A tryptophan on a β-strand, with a methionine and a lysine in the loop just beyond it, is the landmark of this site. The target is a pyridoxamine 5'-phosphate oxidase N-terminal domain-containing protein from the Patescibacteria group, and the binder is a 66-residue, three-helix minibinder.

Target sequence: MSASHVNHKYMKIDVHIEKFILSADSKALATYGKNLNVVPVSSVKVVNGNIWLINYFMDKTLTNILINQSVAFVCWKKMMGYQIKGTAEYKTEGEDFNNAIEWIKEILPERVVKGLVILIPEEIHDIAPAKDTLKEFQASGN

Starting binder: NDENDYTEEEQAEFSEAMLAEARRQFPPNSEQMRLVEELIERGKESGPENFGIYAAQALAVLALVR

Backbone model:
Amino acid sequence: MSASHVNHKYMKIDVHIEKFILSADSKALATYGKNLNVVPVSSVKVVNGNIWLINYFMDKTLTNILINQSVAFVCWKKMMGYQIKGTAEYKTEGEDFNNAIEWIKEILPERVVKGLVILIPEEIHDIAPAKDTLKEFQASGN
Amino acid sequence: NDENDYTEEEQAEFSEAMLAEARRQFPPNSEQMRLVEELIERGKESGPENFGIYAAQALAVLALVR
């Protein structure tokens, strides 16, 4: 019996949201350690209610996560999407990391995986239909 | 297939809304305000097929520090 079973809370992500995360053409991760930073992200999936994001080229993002694990993720497809806030963990070894390596080897075998960001969701905000929401903000503006 | 491309009107409308929201949340000349302004400017300069990823980044900044 492995002593590696994880002792963290799983949040259920609705299947429709999971499908949107997989299909959205624009995805971004914002972090705030010493400085605010935001980067686009490309290889994303949902595993046991958590969001996996692959580190290919992250630098300041990782520094920020080590200082402040609170992060925001957006998946977006022309005026529709979700904002997902939560706690980030970073892995460069172990079972989850090895599974991420195998995943990327199957879909993008030329890519080098530096690490795995695991986002544990705490809040999910639907920003669709974003156009209607934006109109309400505009109409109520100064 | 161009249904994911943003028209100039859509870019302007979304940009105005994001800037208005950023001004409500962030002090003028703050790090946060400057980043949202930069993302919107880069998004407009990148062309219709690329505006979306800059929009996603701006929305992530707005969510994180809200």

All structures and binding outcomes here are predictions from a modelled interface, not measurements.

That tryptophan is the target's W76, and at the start the binder meets it with Y6, F14, A56 and L59. Binder helix 3 lies across the target's strands, helix 2 covers target L36, and the binder's N-terminal end engages target K78. Each mutant is made from the running best, initially the starting binder.

## Mutant 1: I53F

Relative to the running best, I53F is predicted to weaken the association with the target. The isoleucine, on binder helix 3, rests against target S26, K27 and P40. Phenylalanine keeps the backbone hydrogen bond to S26, but its packing is confined to P40. Despite new contacts elsewhere, the flat ring seems to fit less well than a branched chain, and I53 stays.

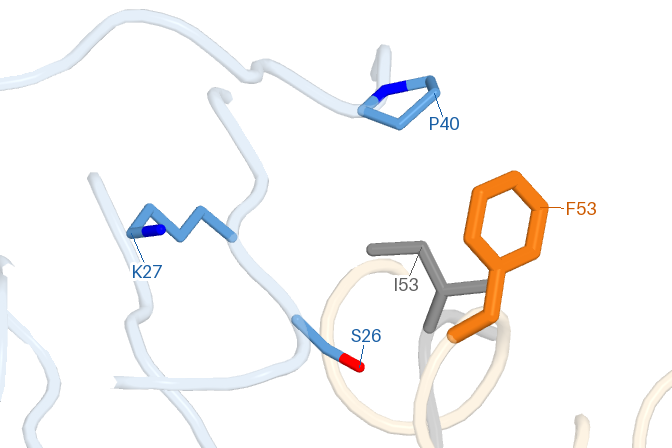
I53F beside target S26, K27 and P40, with the old side chain gray, the new one orange and target residues blue. Here and below, any dashes link polar atoms that lie close in one sampled model; only those that persist from model to model count as bonds in the text.

## Mutant 2: E13N/E16K/L59F

The E13N/E16K/L59F mutant is a much weaker predicted binder than the running best. On helix 1, N13 and K16 reach target F137 and N142, respectively. On helix 3, F59 keeps target W76 and I127 and adds P129, but loses leucine's contact with V74 and its backbone hydrogen bond to Q83. A ring too bulky for that spot is a plausible cause, though none of the changes is isolated. All are dropped.

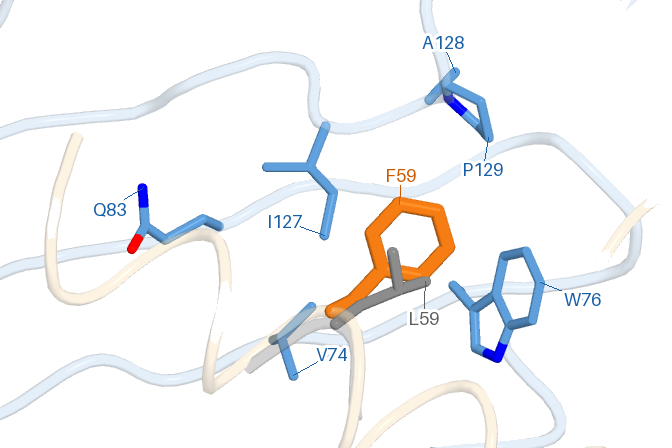
L59F among target V74, W76, Q83, I127 and P129.

## Mutant 3: A17M

The computed outcome of A17M is no change in engagement of the target. This helix 1 alanine only grazes target L134 and Q138, and methionine finds no lasting partner. The extra hydrophobic surface apparently has nothing to settle against, so alanine remains.

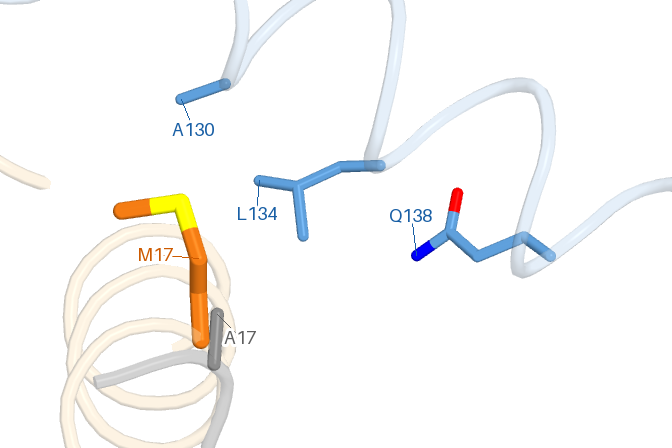
A17M with target A130, L134 and Q138.

## Mutant 4: F14L

With F14L, the resulting binder is predicted to hold the target more tightly than the running best. The helix 1 phenylalanine contacts target W76, M79 and L134, while leucine keeps W76 and M79. Binder E31 also loses touch with target N35. Contacts alone don't explain the gain, although a smaller, more flexible hydrophobe may sit more comfortably beside the tryptophan. F14L is carried forward.

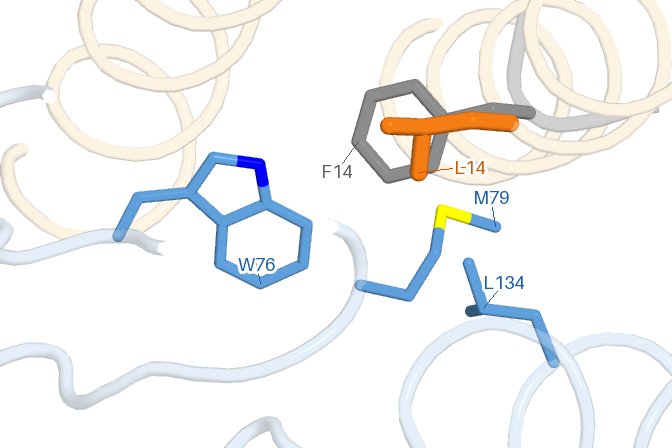
F14L next to target W76, M79 and L134.

## Mutant 5: E3G/V61A/L64V

Under E3G/V61A/L64V, modelled binding is worse. Binder position 3 only brushes target K78 either way. On helix 3, A61 gives up valine's firm contact with target V38, and V64 no longer reaches target Y32. Binder Q32 gains a hydrogen bond to that tyrosine, while binder N4 loses packing against target D25. Trimming the two hydrophobic side chains probably leaves the surface underfilled, and the set is discarded.

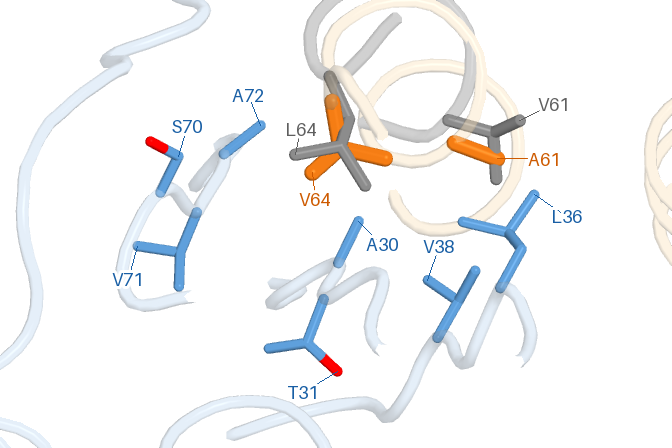
L64V and V61A facing target A30, T31, L36, V38, V71 and A72.

## Mutant 6: D5E

The D5E mutant is expected to bind on par with the running best. This binder loop residue hydrogen bonds to target K78 through its backbone, which glutamate does too. Side-chain length appears to matter little, and D5 is retained.

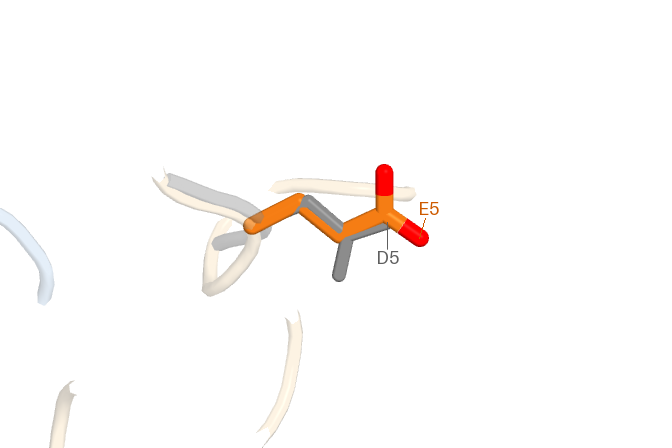
D5E, with no target residue close enough to be drawn.

## Mutant 7: Y6F/Q32K/A60M

Y6F/Q32K/A60M greatly weakens the predicted association relative to the running best. The binder can no longer be placed reliably, so only the old contacts offer clues. Y6F removes the hydroxyl that presumably hydrogen bonds to target W76, and Q32K puts a charge beside target L36. A60M lengthens a helix 3 side chain that already touches target A28 and V74. Any of these could contribute, and none is kept.

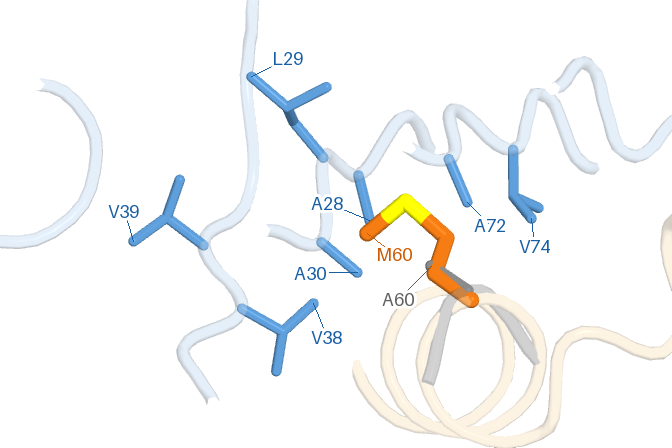
A60M laid onto the earlier design's pose, near target A28, A30, V38, A72 and V74.

## Mutant 8: A60I

The A60I mutant is predicted to be a far weaker binder than the running best. Alanine's methyl group sits against target A28 and V74, whereas isoleucine yields no trustworthy bound arrangement. The likely reason is that helix 3 runs too close to the strands here to admit a larger side chain, even a hydrophobic one. A60 stays.

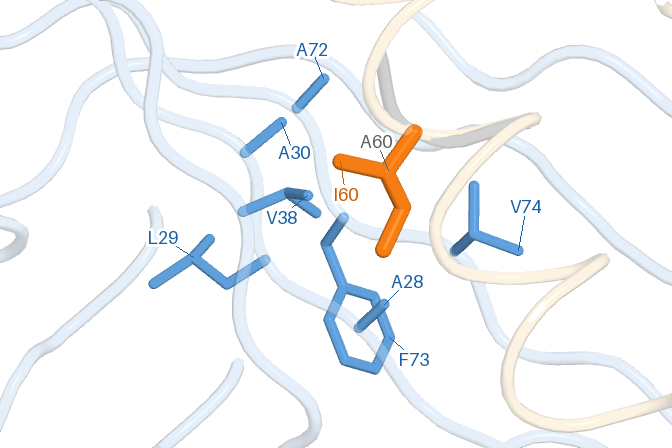
A60I laid onto the earlier design's pose, near target A28, A30, V38, A72 and V74.

## Mutant 9: D5N

For D5N, the modelled result is unchanged engagement of the target. Asparagine removes the charge from this binder loop position but preserves the backbone hydrogen bond to target K78. Together with D5E, this suggests that the main chain does the work. The running best stands.

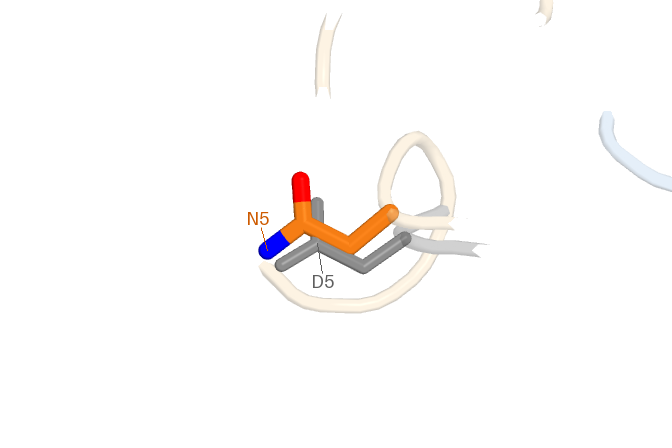
D5N, with no target residue within drawing range.

## Mutant 10: M18F/E21L/L64Y

M18F/E21L/L64Y gives a looser predicted binder than the running best. On helix 1, where neither original residue has a steady partner, F18 skims target A130 and L21 meets P129 and A130. Y64 keeps leucine's contacts, adds target L36 and S70, and hydrogen bonds to target N68 and the S70 backbone.

Binder R66 does lose its backbone hydrogen bond to target K85, but the interface mostly gains contacts, so they don't explain the decline. The changes are dropped.

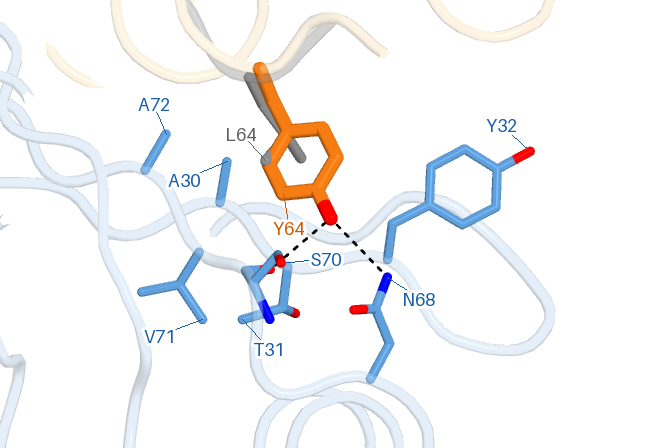
L64Y with target A30, T31, Y32, N68, S70, V71 and A72.

## Mutant 11: E13G/I53Y/A60V

Under E13G/I53Y/A60V, predicted binding is far worse, and the complex is too uncertain to read. Binder E13 has no steady target contact to lose, though glycine can destabilize a helix. I53Y puts a ring by target S26 and P40, and A60V adds branching against target A28 and V74. These two echo I53F and A60I, making them the likelier culprits. Nothing is carried forward.

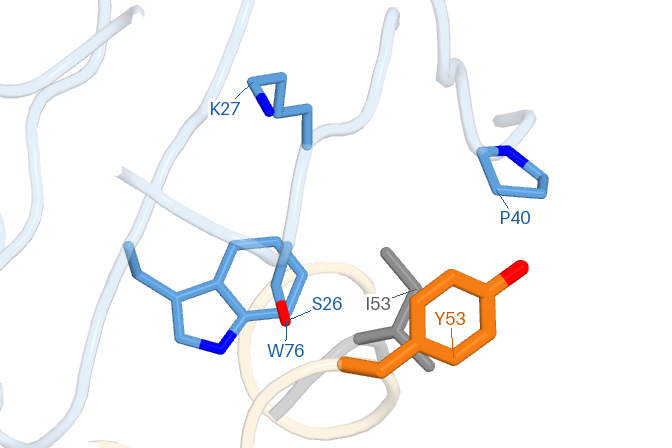
I53Y beside target S26, K27, P40 and W76.

## Mutant 12: L14Y/I53F/R66S

The L14Y/I53F/R66S mutant is expected to bind more weakly than the running best. Y14 keeps target M79 but trades W76 for A130 and L134. F53 again loses packing against target S26 and K27, and S66, at the binder's C-terminus, lacks arginine's hydrogen bond to target Q83. Since I53F is unfavorable alone, the cost of the other two is unclear. The set is rejected.

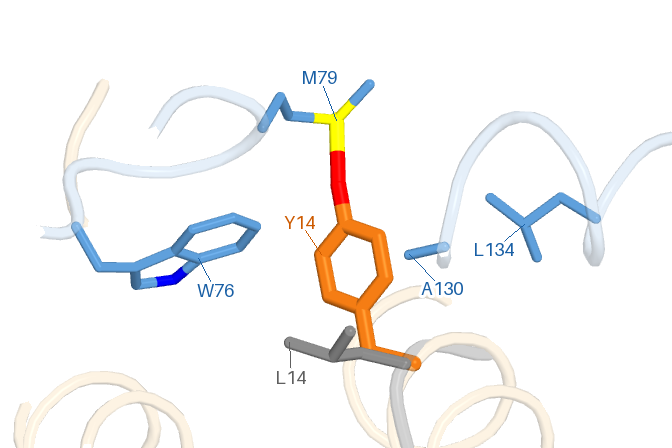
L14Y among target W76, M79, A130 and L134.

## Mutant 13: V65F

Compared with the running best, V65F strengthens the modelled association. Valine, at the end of binder helix 3, makes no sustained contact, while phenylalanine reaches target Y32 and L36. Covering this aromatic and aliphatic patch seems to outweigh the loss of binder A63's backbone hydrogen bond to target K85. V65F joins F14L in the running best.

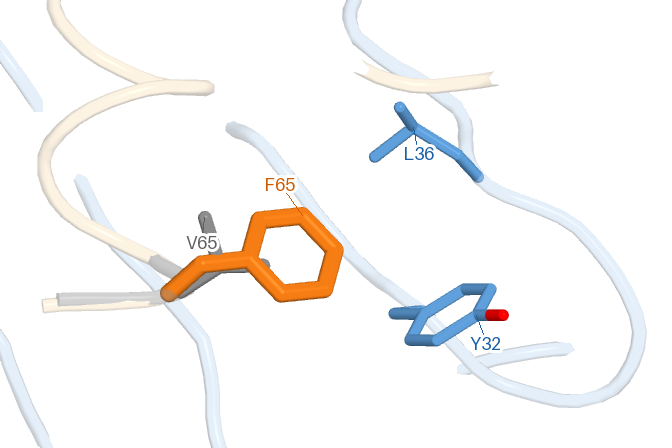
V65F alongside target Y32 and L36.

## Mutant 14: Q25L

The Q25L mutant is no different from the running best in predicted binding. Neither side chain at this helix 1 position holds a contact with the target. Binder A17 picks up target P129 without evident benefit, so Q25 remains.

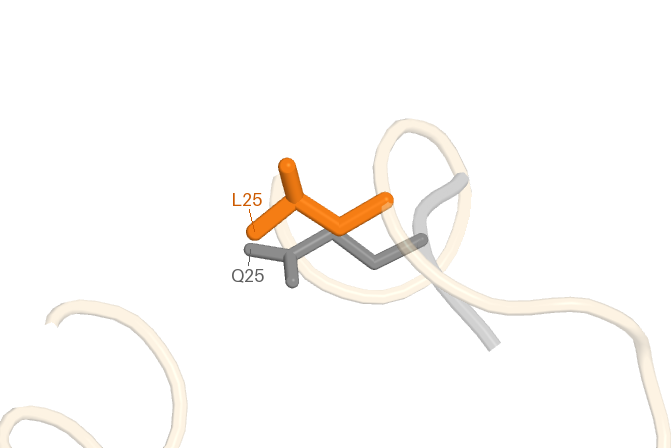
Q25L, with no target residue near enough to show.

## Mutant 15: I40V

The predicted effect of I40V on engagement of the target is neutral. This helix 2 position has no steady target partner with either residue. Binder E3 gains a backbone hydrogen bond to target K78, apparently to little effect, and I40 is kept.

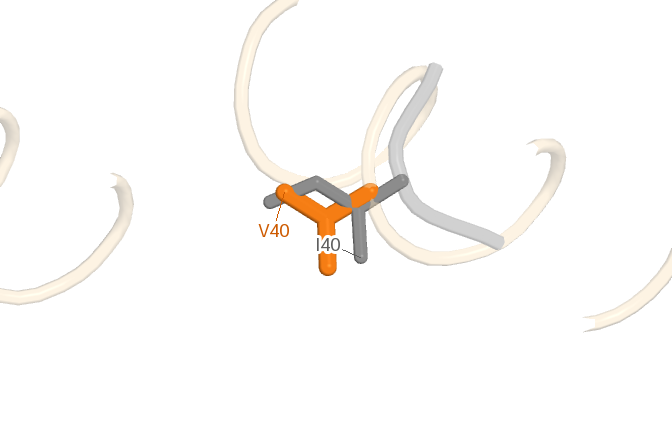
I40V, with no target residue close enough to appear.

## Mutant 16: E13S/L14E/L64P

With E13S/L14E/L64P, the binder is computed to be far looser than the running best, and no dependable bound structure emerges. The original E13 only brushes target M79, but L14E puts a charge where leucine meets target W76 and M79. L64P removes the side chain covering target A30, T31, V71 and A72, and may distort helix 3. Either could be costly, and all three changes are discarded.

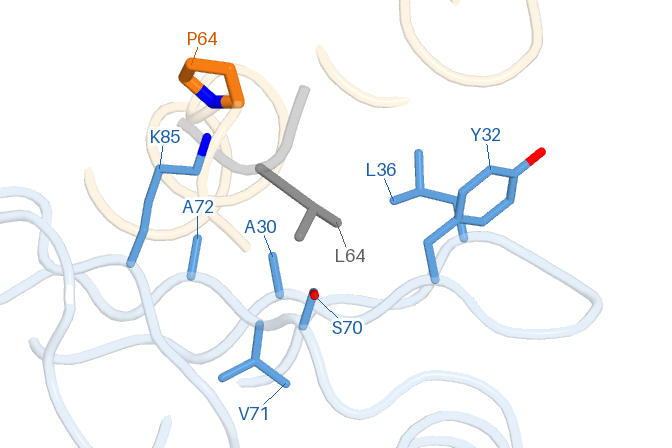
L64P laid onto the earlier design's pose, near target A30, Y32, V71 and A72.

## Mutant 17: E13D/A56F/F65Y

Under E13D/A56F/F65Y, computed binding is much worse, with no reliable placement of the binder. E13D shortens a side chain at the edge of target M79, and F65Y adds a hydroxyl near target Y32 and L36. A56F puts a large ring where helix 3 lies against target S26. Crowding there is a reasonable guess, but A56F is not tested alone. The running best is unchanged.

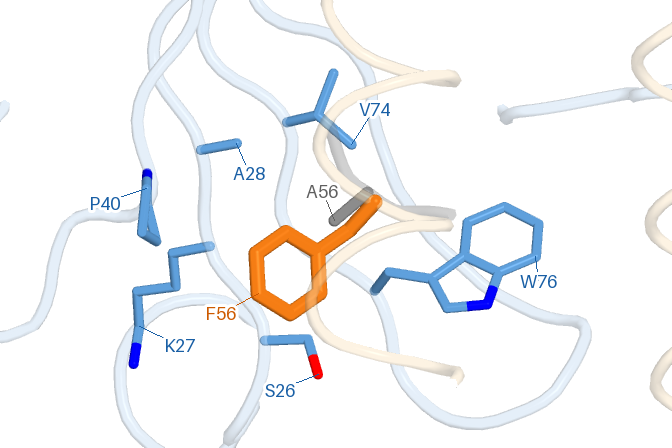
A56F with target S26, K27, A28, P40, V74 and W76.

## Mutant 18: L62I

The L62I mutant is expected to bind about as well as the running best. Both isomers at this helix 3 position lean against target F137, so that contact seems indifferent to where the chain branches. L62 stays.

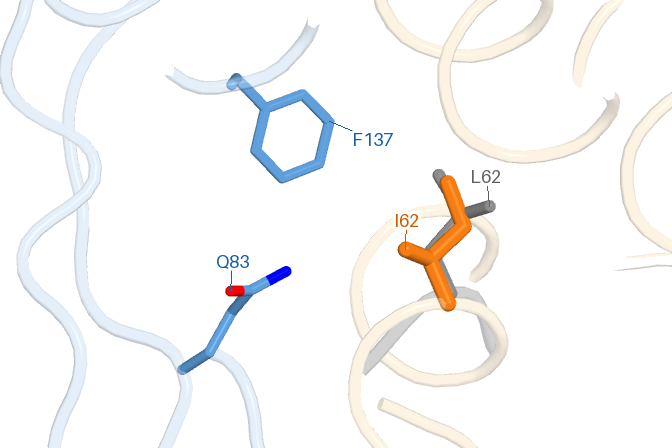
L62I near target Q83 and F137.

## Mutant 19: M18I/E49K/N50G

Relative to the running best, M18I/E49K/N50G is predicted to strengthen the association. The changes lie in helix 1, the loop before helix 3 and the start of helix 3, and none steadily contacts the target before or after. Elsewhere on helix 1, binder E13, A17 and A20 gain contacts with target M79, P129 and D132, respectively. That suggests a shift in how the helix sits, though no single change can be credited. All three are kept.

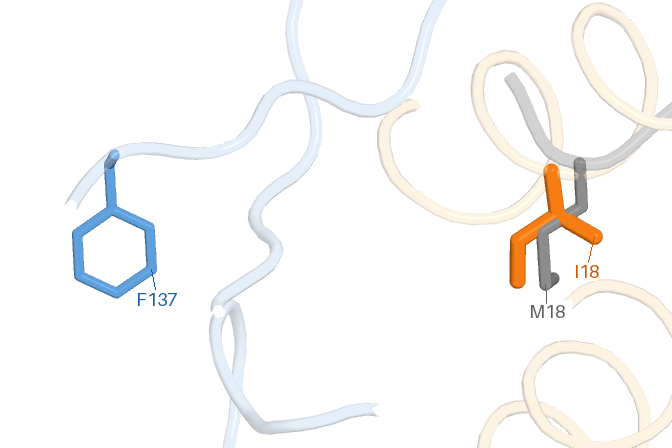
M18I with target F137.

## The resulting design and what the target wants

The overall best is F14L/M18I/E49K/N50G/V65F, predicted to bind far better than the start, with a confidently modelled interface.

Final binder: NDENDYTEEEQAELSEAILAEARRQFPPNSEQMRLVEELIERGKESGPKGFGIYAAQALAVLALFR

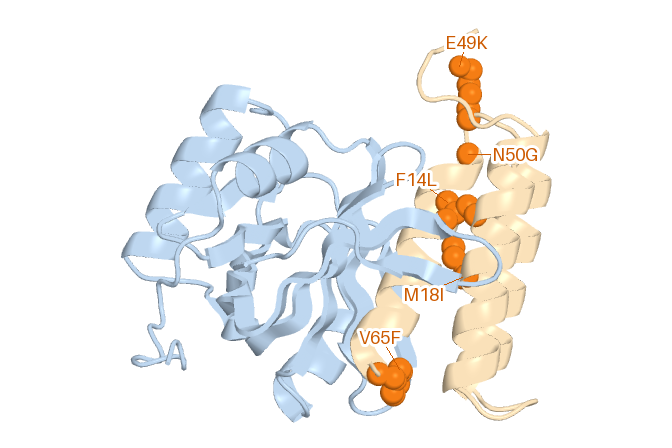
The whole final complex, with the target pale blue, the binder pale orange and side chains that differ from the start as orange spheres.

The predictions favor a binder whose helix 3 lies close against the target's strands, with each side chain sized to its spot. That means alanine at 60 over target A28 and V74, and probably alanine at 56. Isoleucine suits 53, beside target S26 and P40. Combined changes suggest keeping L59 against target V74 and W76, V61 against target V38, and L64 over the patch around target A30 and A72. There is room for a ring at 65, where phenylalanine reaches target Y32 and L36.

On helix 1, the predictions prefer leucine to phenylalanine at 14, against target W76 and M79. Polar contacts frame this hydrophobic center: binder Y6 hydrogen bonds to target W76, binder E21 and R24 to target T133, and binder E10 and R66 form salt bridges with target K78 and E136, respectively. None of these is tested in isolation. Binder positions 5, 17, 25, 40 and 62 tolerate the changes tried.

The clearest things to avoid are bulk at binder position 60 and an aromatic ring at 53. Less directly, the predictions also disfavor rings at 56 and 59, a negative charge at 14, and valine, tyrosine or proline at 64.